Biochemist: The target is an S-protein homolog from Brassicaceae: MKRLTIFALIILGLCVGDTFGHKNVLMVVNKLNSRVRVHCHSRNDDFKVQILYPHDPPLLWRFGDTFIVGTKINCEFKYGYEWMHSVSFVAYRTSWSDSNQPTNNATWIVEKLGLFLSYNYRTPEFRYRWV

The starting antibody Fv is: VH: QVQLVQSGAEVKKPGSSVKVSCKASGGSFYELPFSWVRQAPGQGLEWMGGILPVLREINYAQKFQGRVTITADESTSTAYMELSSLRSEDTAVYYCARLTMDSSGNLTHYWGRGTLVTVSS VL: DIQMTQSPSTLSASVGDRVTITCRASEGHSISLAWYQQKPGKAPKLLIYKASILQSGVPSRFSGSRSGTEFTLTISSLQPDDFATYYCQQLGWDSWTFGGGTKVEIK

Predicted complex (target, then binder):
């Protein structure tokens, strides 16, 4: 089972009752009429290239917090002829976490203008333009 | 395990409305869409619409635009489909379904058992 | 709006026969296509998604393929449990389109 190596460190002596579940969610919703190529990675894990078709259900990654890894996920998005449109950015970061939420969700919406973020179910806001 | 429990069968008069519920258990309410599909006796499957709770985004099939209302209640993990101005041709089994796609592109689907709605005088 | 034209609408076959069902999409190059099996009184059961990927637990006699806008479901050797109605579907969360269905009946 591949969970950003977090479980192995929990087994090695983390306190009872802290990060046993998936506290963090990264999602991608494709609203383009074309495929989008999504490639995300953290420091220690490559999430591999995923192709998201128009109308596909959202892509979903679940992961827990960790003292060692720090949750920072970088993603590269591409679409168009020969992947001519692209953008890369930090799509999730531990410092964004709201301690008052049982789960933190970063949902990125892919549109013609660029990438919109809905963090913890808030109204999507424009963040990044295609290059 | 995700399970979808739908409300019971209903008999309705023409011109009235019906509201079918779909309670999800064993899964996250926000991340999976709820979709509604109906099937009239002896006929094919017909998508009515759906809701993606994480974005509060609702989409309706053109055929049902204006007659169908889809909502969801996070406190009870329940989605609802309400169809108004009922006619005899609305007699059908109404299904709810949820789909998810993981980061590897694998699809998991869940279907309710269906709710029979009969519209008769 | 994508339209799915499924053929044939009814197919008579015997146990052991190779069965082929076709679905044509009005717009094809960006479709995530699924195949479902449905028996009377039951909810549909997913067989194949992304045109050719077999769902876990589905027998290997089922296969799917794509050529342009034409999608094919094949049952290599029909079994008694396979007499059912089959639907193709443009997969999605925000827009679903089903083909008209193919009823596979005992000859």

Every structure here is predicted, and every verdict on binding is computed from those structures rather than measured.

With H: and L: marking the antibody's sequentially numbered chains, and target residues unprefixed, what does H:Y30→G + H:L52→V + H:E57→G do?

Structural biologist: It is predicted to bind far worse than the start, which remains the reference until a design beats it. Originally, H:Y30 in CDR-H1 rests against Y121, while in CDR-H2, H:L52 grazes V29 and H:E57 forms a salt bridge with K31. Glycines would forfeit that packing and charge pairing, but no reliable pose emerges to confirm this.

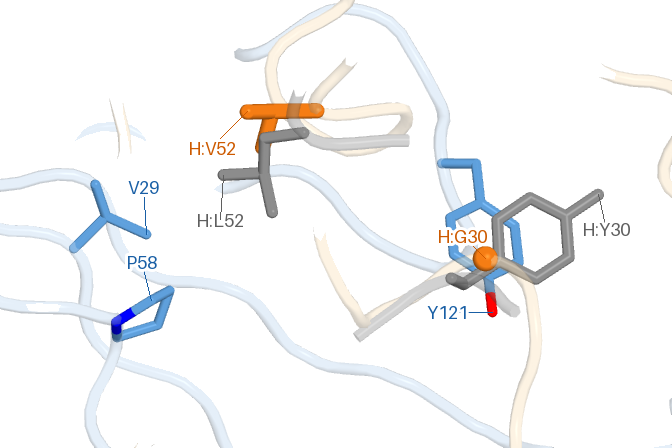
H:Y30→G and H:L52→V near V29, P58 and Y121, with old side chains gray, new ones orange and target residues blue. Throughout, dashed lines are the polar contacts of just the one model drawn; the text follows the consensus of the predictions, so the two can differ.

Biochemist: What about H:Y30→M + L:D94→F + L:S95→R?

Structural biologist: Computed binding hardly moves. Methionine still lies against Y121. In CDR-L3, phenylalanine gives up the hydrogen bond to H55, and neither residue at L:95 holds a contact. Gains elsewhere, including H:P33 against P58, may compensate.

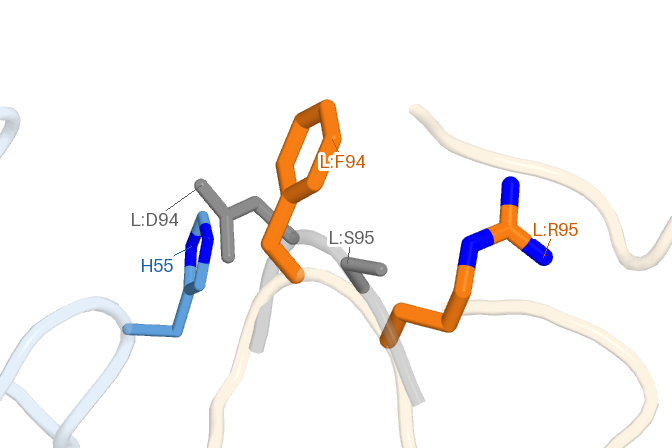
L:D94→F and L:S95→R with H55.

Biochemist: And H:E57→D + H:G105→S + L:D94→Y?

Structural biologist: That is expected to hurt. Aspartate keeps the K31 salt bridge, and serine in CDR-H3 adds a hydrogen bond to Q50. Tyrosine touches H55 without the old hydrogen bond, but the previous design tolerates that loss, so the cause is unclear.

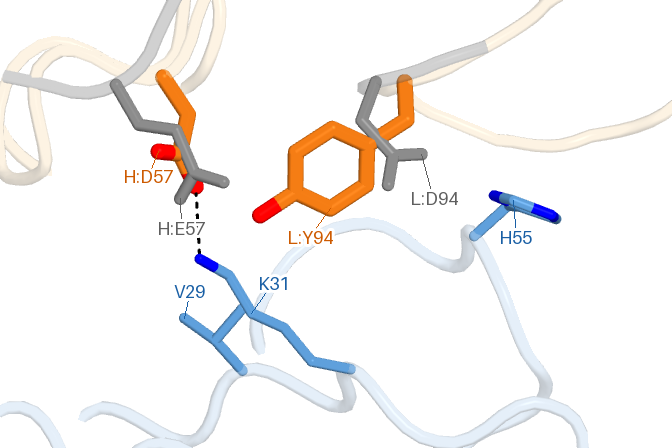
L:D94→Y and H:E57→D with V29, K31 and H55.

Biochemist: How does H:Y30→R + H:M101→I + H:S104→R fare?

Structural biologist: Predicted binding is about the same. H:R30 preserves the Y121 packing, plausibly through its long hydrocarbon stem. In CDR-H3, isoleucine keeps D56 and trades P57 for L59, while H:104 only brushes Q50 either way.

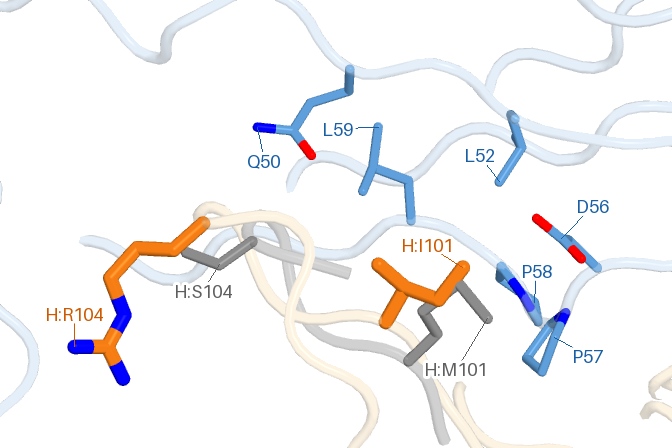
H:M101→I and H:S104→R near Q50, D56, P57 and L59.

Biochemist: What happens with H:Y30→F + H:L55→M + H:G105→S?

Structural biologist: Computed binding goes down. Phenylalanine retains Y121, methionine in CDR-H2 reaches V29 as well as I109, and serine hydrogen-bonds to Q50, but the pose shifts. Both designs with H:S105 fall behind, so glycine's flexibility may matter there, though neither isolates it.

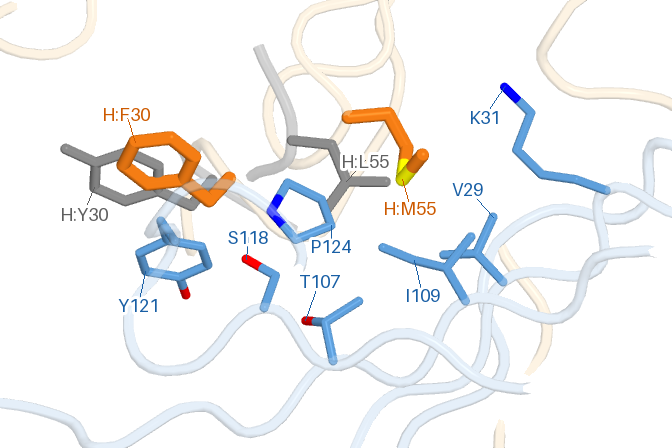
H:L55→M and H:Y30→F with V29, I109 and Y121.

Biochemist: And H:R56→L + H:S104→T + L:I31→W?

Structural biologist: Expected affinity stays level. Leucine drops the CDR-H2 hydrogen bond to the Y121 backbone, and threonine still skims Q50. In CDR-L1, tryptophan reaches Y53 and P54, where isoleucine makes no lasting contact. Gain and loss may cancel.

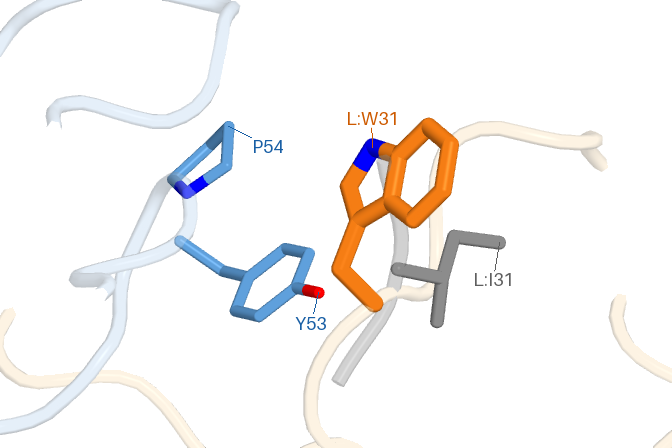
L:I31→W beside Y53 and P54.

Biochemist: What does H:Y30→S + H:R56→G + L:S30→D give?

Structural biologist: It is predicted to bind much like the reference. In CDR-L1, L:S30 touches only P54, whereas aspartate adds packing with R35 and Y53, a salt bridge to R35 and a hydrogen bond to that arginine's backbone. H:S30 still meets Y121, but glycine loses the hydrogen bond there, perhaps offsetting the gain.

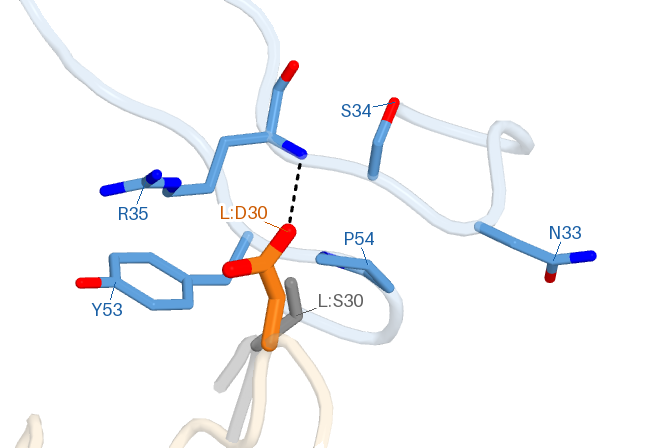
L:S30→D near R35, Y53 and P54.

Biochemist: How about H:V54→I + H:L55→N?

Structural biologist: This CDR-H2 pair is expected to reduce affinity sharply. Isoleucine keeps Y121 and adds T107, but asparagine scarcely reaches I109, where leucine packs. A polar amide is probably a poor partner for that hydrophobic strand residue.

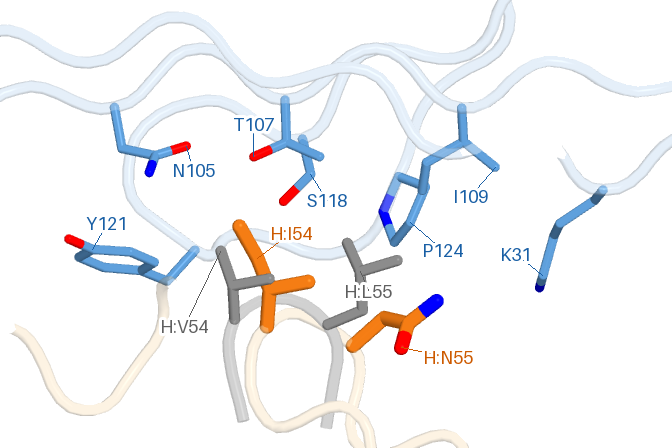
H:V54→I and H:L55→N with T107, I109 and Y121.

Biochemist: And H:V54→M + H:L55→A + L:G92→L?

Structural biologist: It is predicted to bind much more weakly. In the reference, H:V54 meets Y121, H:L55 meets I109, and L:G92 in CDR-L3 grazes H55. Alanine may be too short and leucine too bulky, but without a dependable pose that is conjecture.

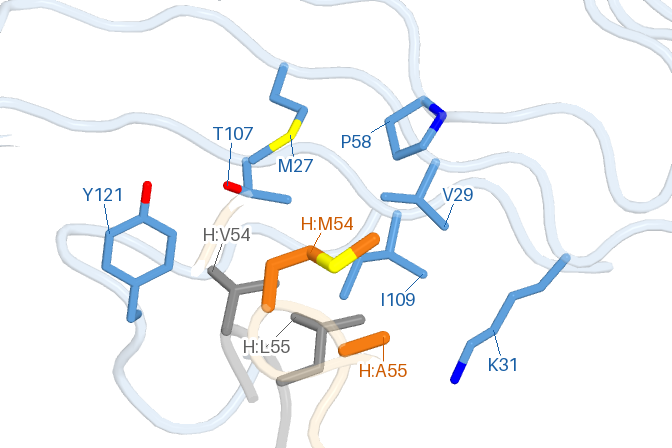
H:V54→M and H:L55→A near M27, I109 and Y121.

Biochemist: What comes of H:E31→D + H:M101→Q?

Structural biologist: Computed binding is essentially unchanged. The shorter acid in CDR-H1 retains V25, M27, L60 and the R62 salt bridge, adding a hydrogen bond to N105. Glutamine exchanges packing against D56 and P57 for a backbone hydrogen bond with L60.

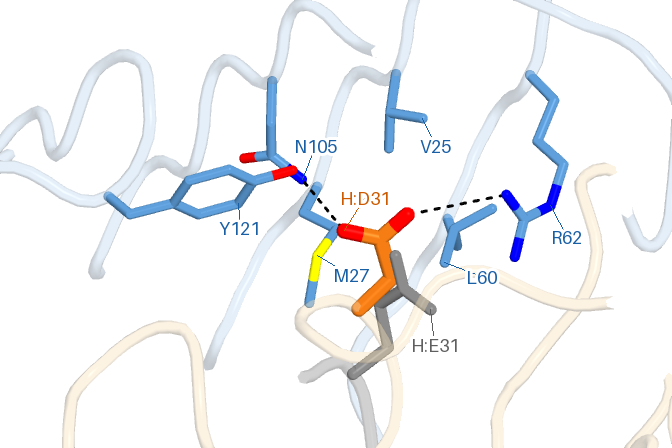
H:E31→D with V25, M27, L60, R62 and N105.

Biochemist: And H:Y30→R + L:S30→D?

Structural biologist: This design is predicted to bind more tightly and becomes the reference. Aspartate again pairs with the positive R35, and arginine keeps Y121. Elsewhere, H:E31 loses its R62 salt bridge but hydrogen-bonds to Y121, H:M101 reaches L59, and the H:G105 backbone bonds to Q50. The new charge pair is a plausible contributor, but each change also appears in a neutral design, so neither earns sole credit.

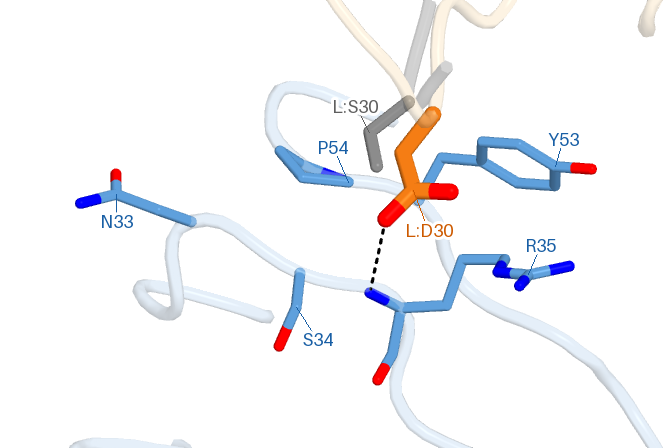
L:S30→D with S34, R35, Y53 and P54.

Biochemist: From there, what does H:E31→D + H:L107→W do?

Structural biologist: No real difference in affinity is expected. Aspartate recovers the R62 salt bridge but leaves L60, and tryptophan in CDR-H3 sits against P57 as leucine does. L:K50 also loses its hydrogen bond to the I51 backbone.

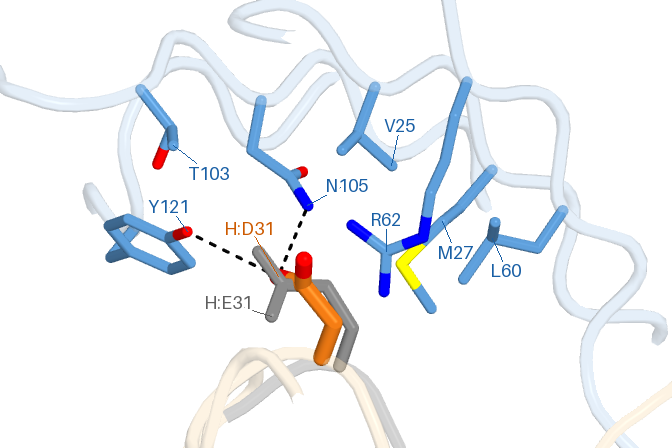
H:E31→D near M27, L60, R62 and Y121.

Biochemist: What about H:E31→W + H:M101→E + L:S32→M?

Structural biologist: Computed binding goes down steeply. Tryptophan touches more of the target, but glutamate loses methionine's packing with P57 and L59 and its backbone hydrogen bonds to P58 and L60. In CDR-L1, methionine forfeits serine's hydrogen bond to D56. The pose shifts, and CDR-H3 loses contacts with Q50 and W61. A negative charge may suit the largely nonpolar stretch beside D56 poorly, though any of these changes could contribute.

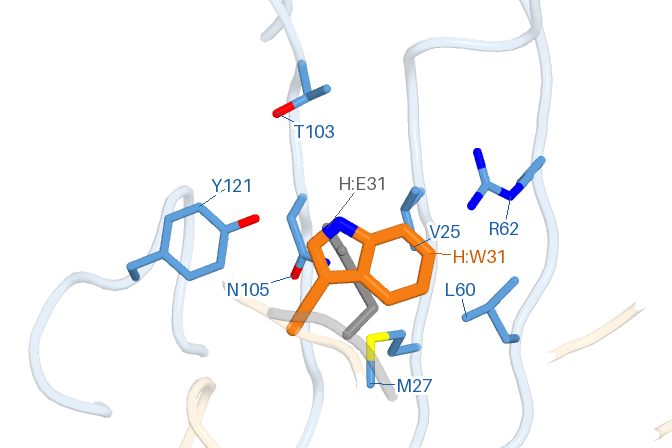
H:E31→W with V25, M27, L60, R62 and Y121.

Biochemist: And H:T100→F + H:M101→I + L:L91→G?

Structural biologist: That is expected to enhance affinity, and it becomes the reference. In CDR-H3, isoleucine keeps methionine's packing and backbone bonds while adding D56. Phenylalanine loses threonine's hydrogen bond to P58 and touches the target only lightly. In CDR-L3, glycine gives up packing against P57, but neighboring L:G92 gains a backbone hydrogen bond with H55. Removing leucine may let that loop settle, although no change is isolated.

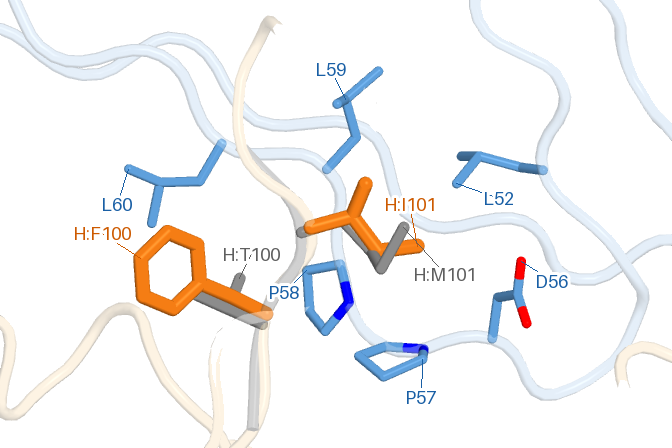
H:M101→I and H:T100→F along D56, P57, P58, L59 and L60.

Biochemist: How does H:S28→G + H:L99→F compare?

Structural biologist: It is predicted to bind about equally well. Glycine in CDR-H1 drops a hydrogen bond to R62, while phenylalanine in CDR-H3 takes over leucine's contact with P57, which L:W93 no longer packs against.

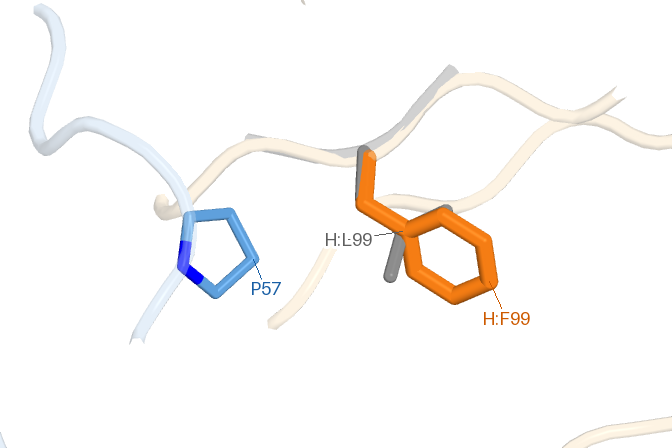
H:L99→F beside P57.

Biochemist: And H:L99→A + L:D30→E?

Structural biologist: Computed binding holds steady. Even alanine touches P57, suggesting that size matters little at H:99, and glutamate preserves the R35 salt bridge, so either acid seems to serve.

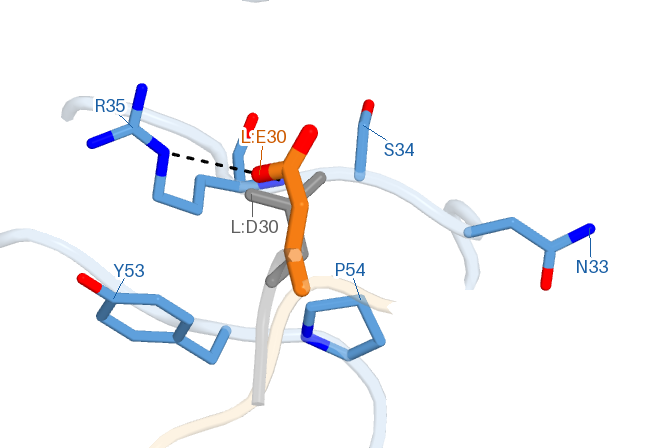
L:D30→E near S34, R35 and P54.

Biochemist: Which design is best overall?

Structural biologist: The one carrying H:Y30→R + H:T100→F + H:M101→I + L:S30→D + L:L91→G, which is predicted to bind far better than the start: VH: QVQLVQSGAEVKKPGSSVKVSCKASGGSFRELPFSWVRQAPGQGLEWMGGILPVLREINYAQKFQGRVTITADESTSTAYMELSSLRSEDTAVYYCARLFIDSSGNLTHYWGRGTLVTVSS VL: DIQMTQSPSTLSASVGDRVTITCRASEGHDISLAWYQQKPGKAPKLLIYKASILQSGVPSRFSGSRSGTEFTLTISSLQPDDFATYYCQQGGWDSWTFGGGTKVEIK

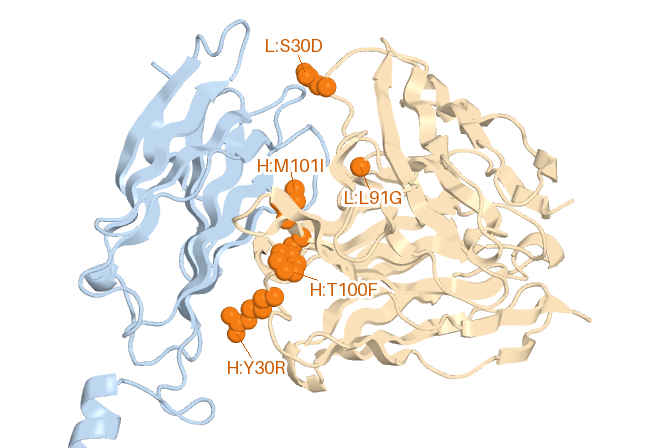
The final complex, with the target pale blue, the binder pale orange and side chains that differ from the start as orange spheres.

Biochemist: So what does this target want from a binder?

Structural biologist: The predictions favor a close fit along H55 to L60. That means a hydrophobic isoleucine or methionine at H:101, backbone hydrogen bonds from H:101 and L:G92, and a small polar residue such as L:S32 facing D56. They also favor aliphatic H:V54 and H:L55 against Y121 and I109, an acid at L:30 for R35, and glutamate at H:57 for K31. Either acid works at H:31, while H:30, H:99 and H:104 accept varied side chains.

They disfavor designs that replace H:L55, especially with something small or polar, shorten H:E57, put serine at H:105, or combine an acid at H:101 with bulk at H:31 and L:32. Because the changes always come in groups, each of these preferences remains an inference.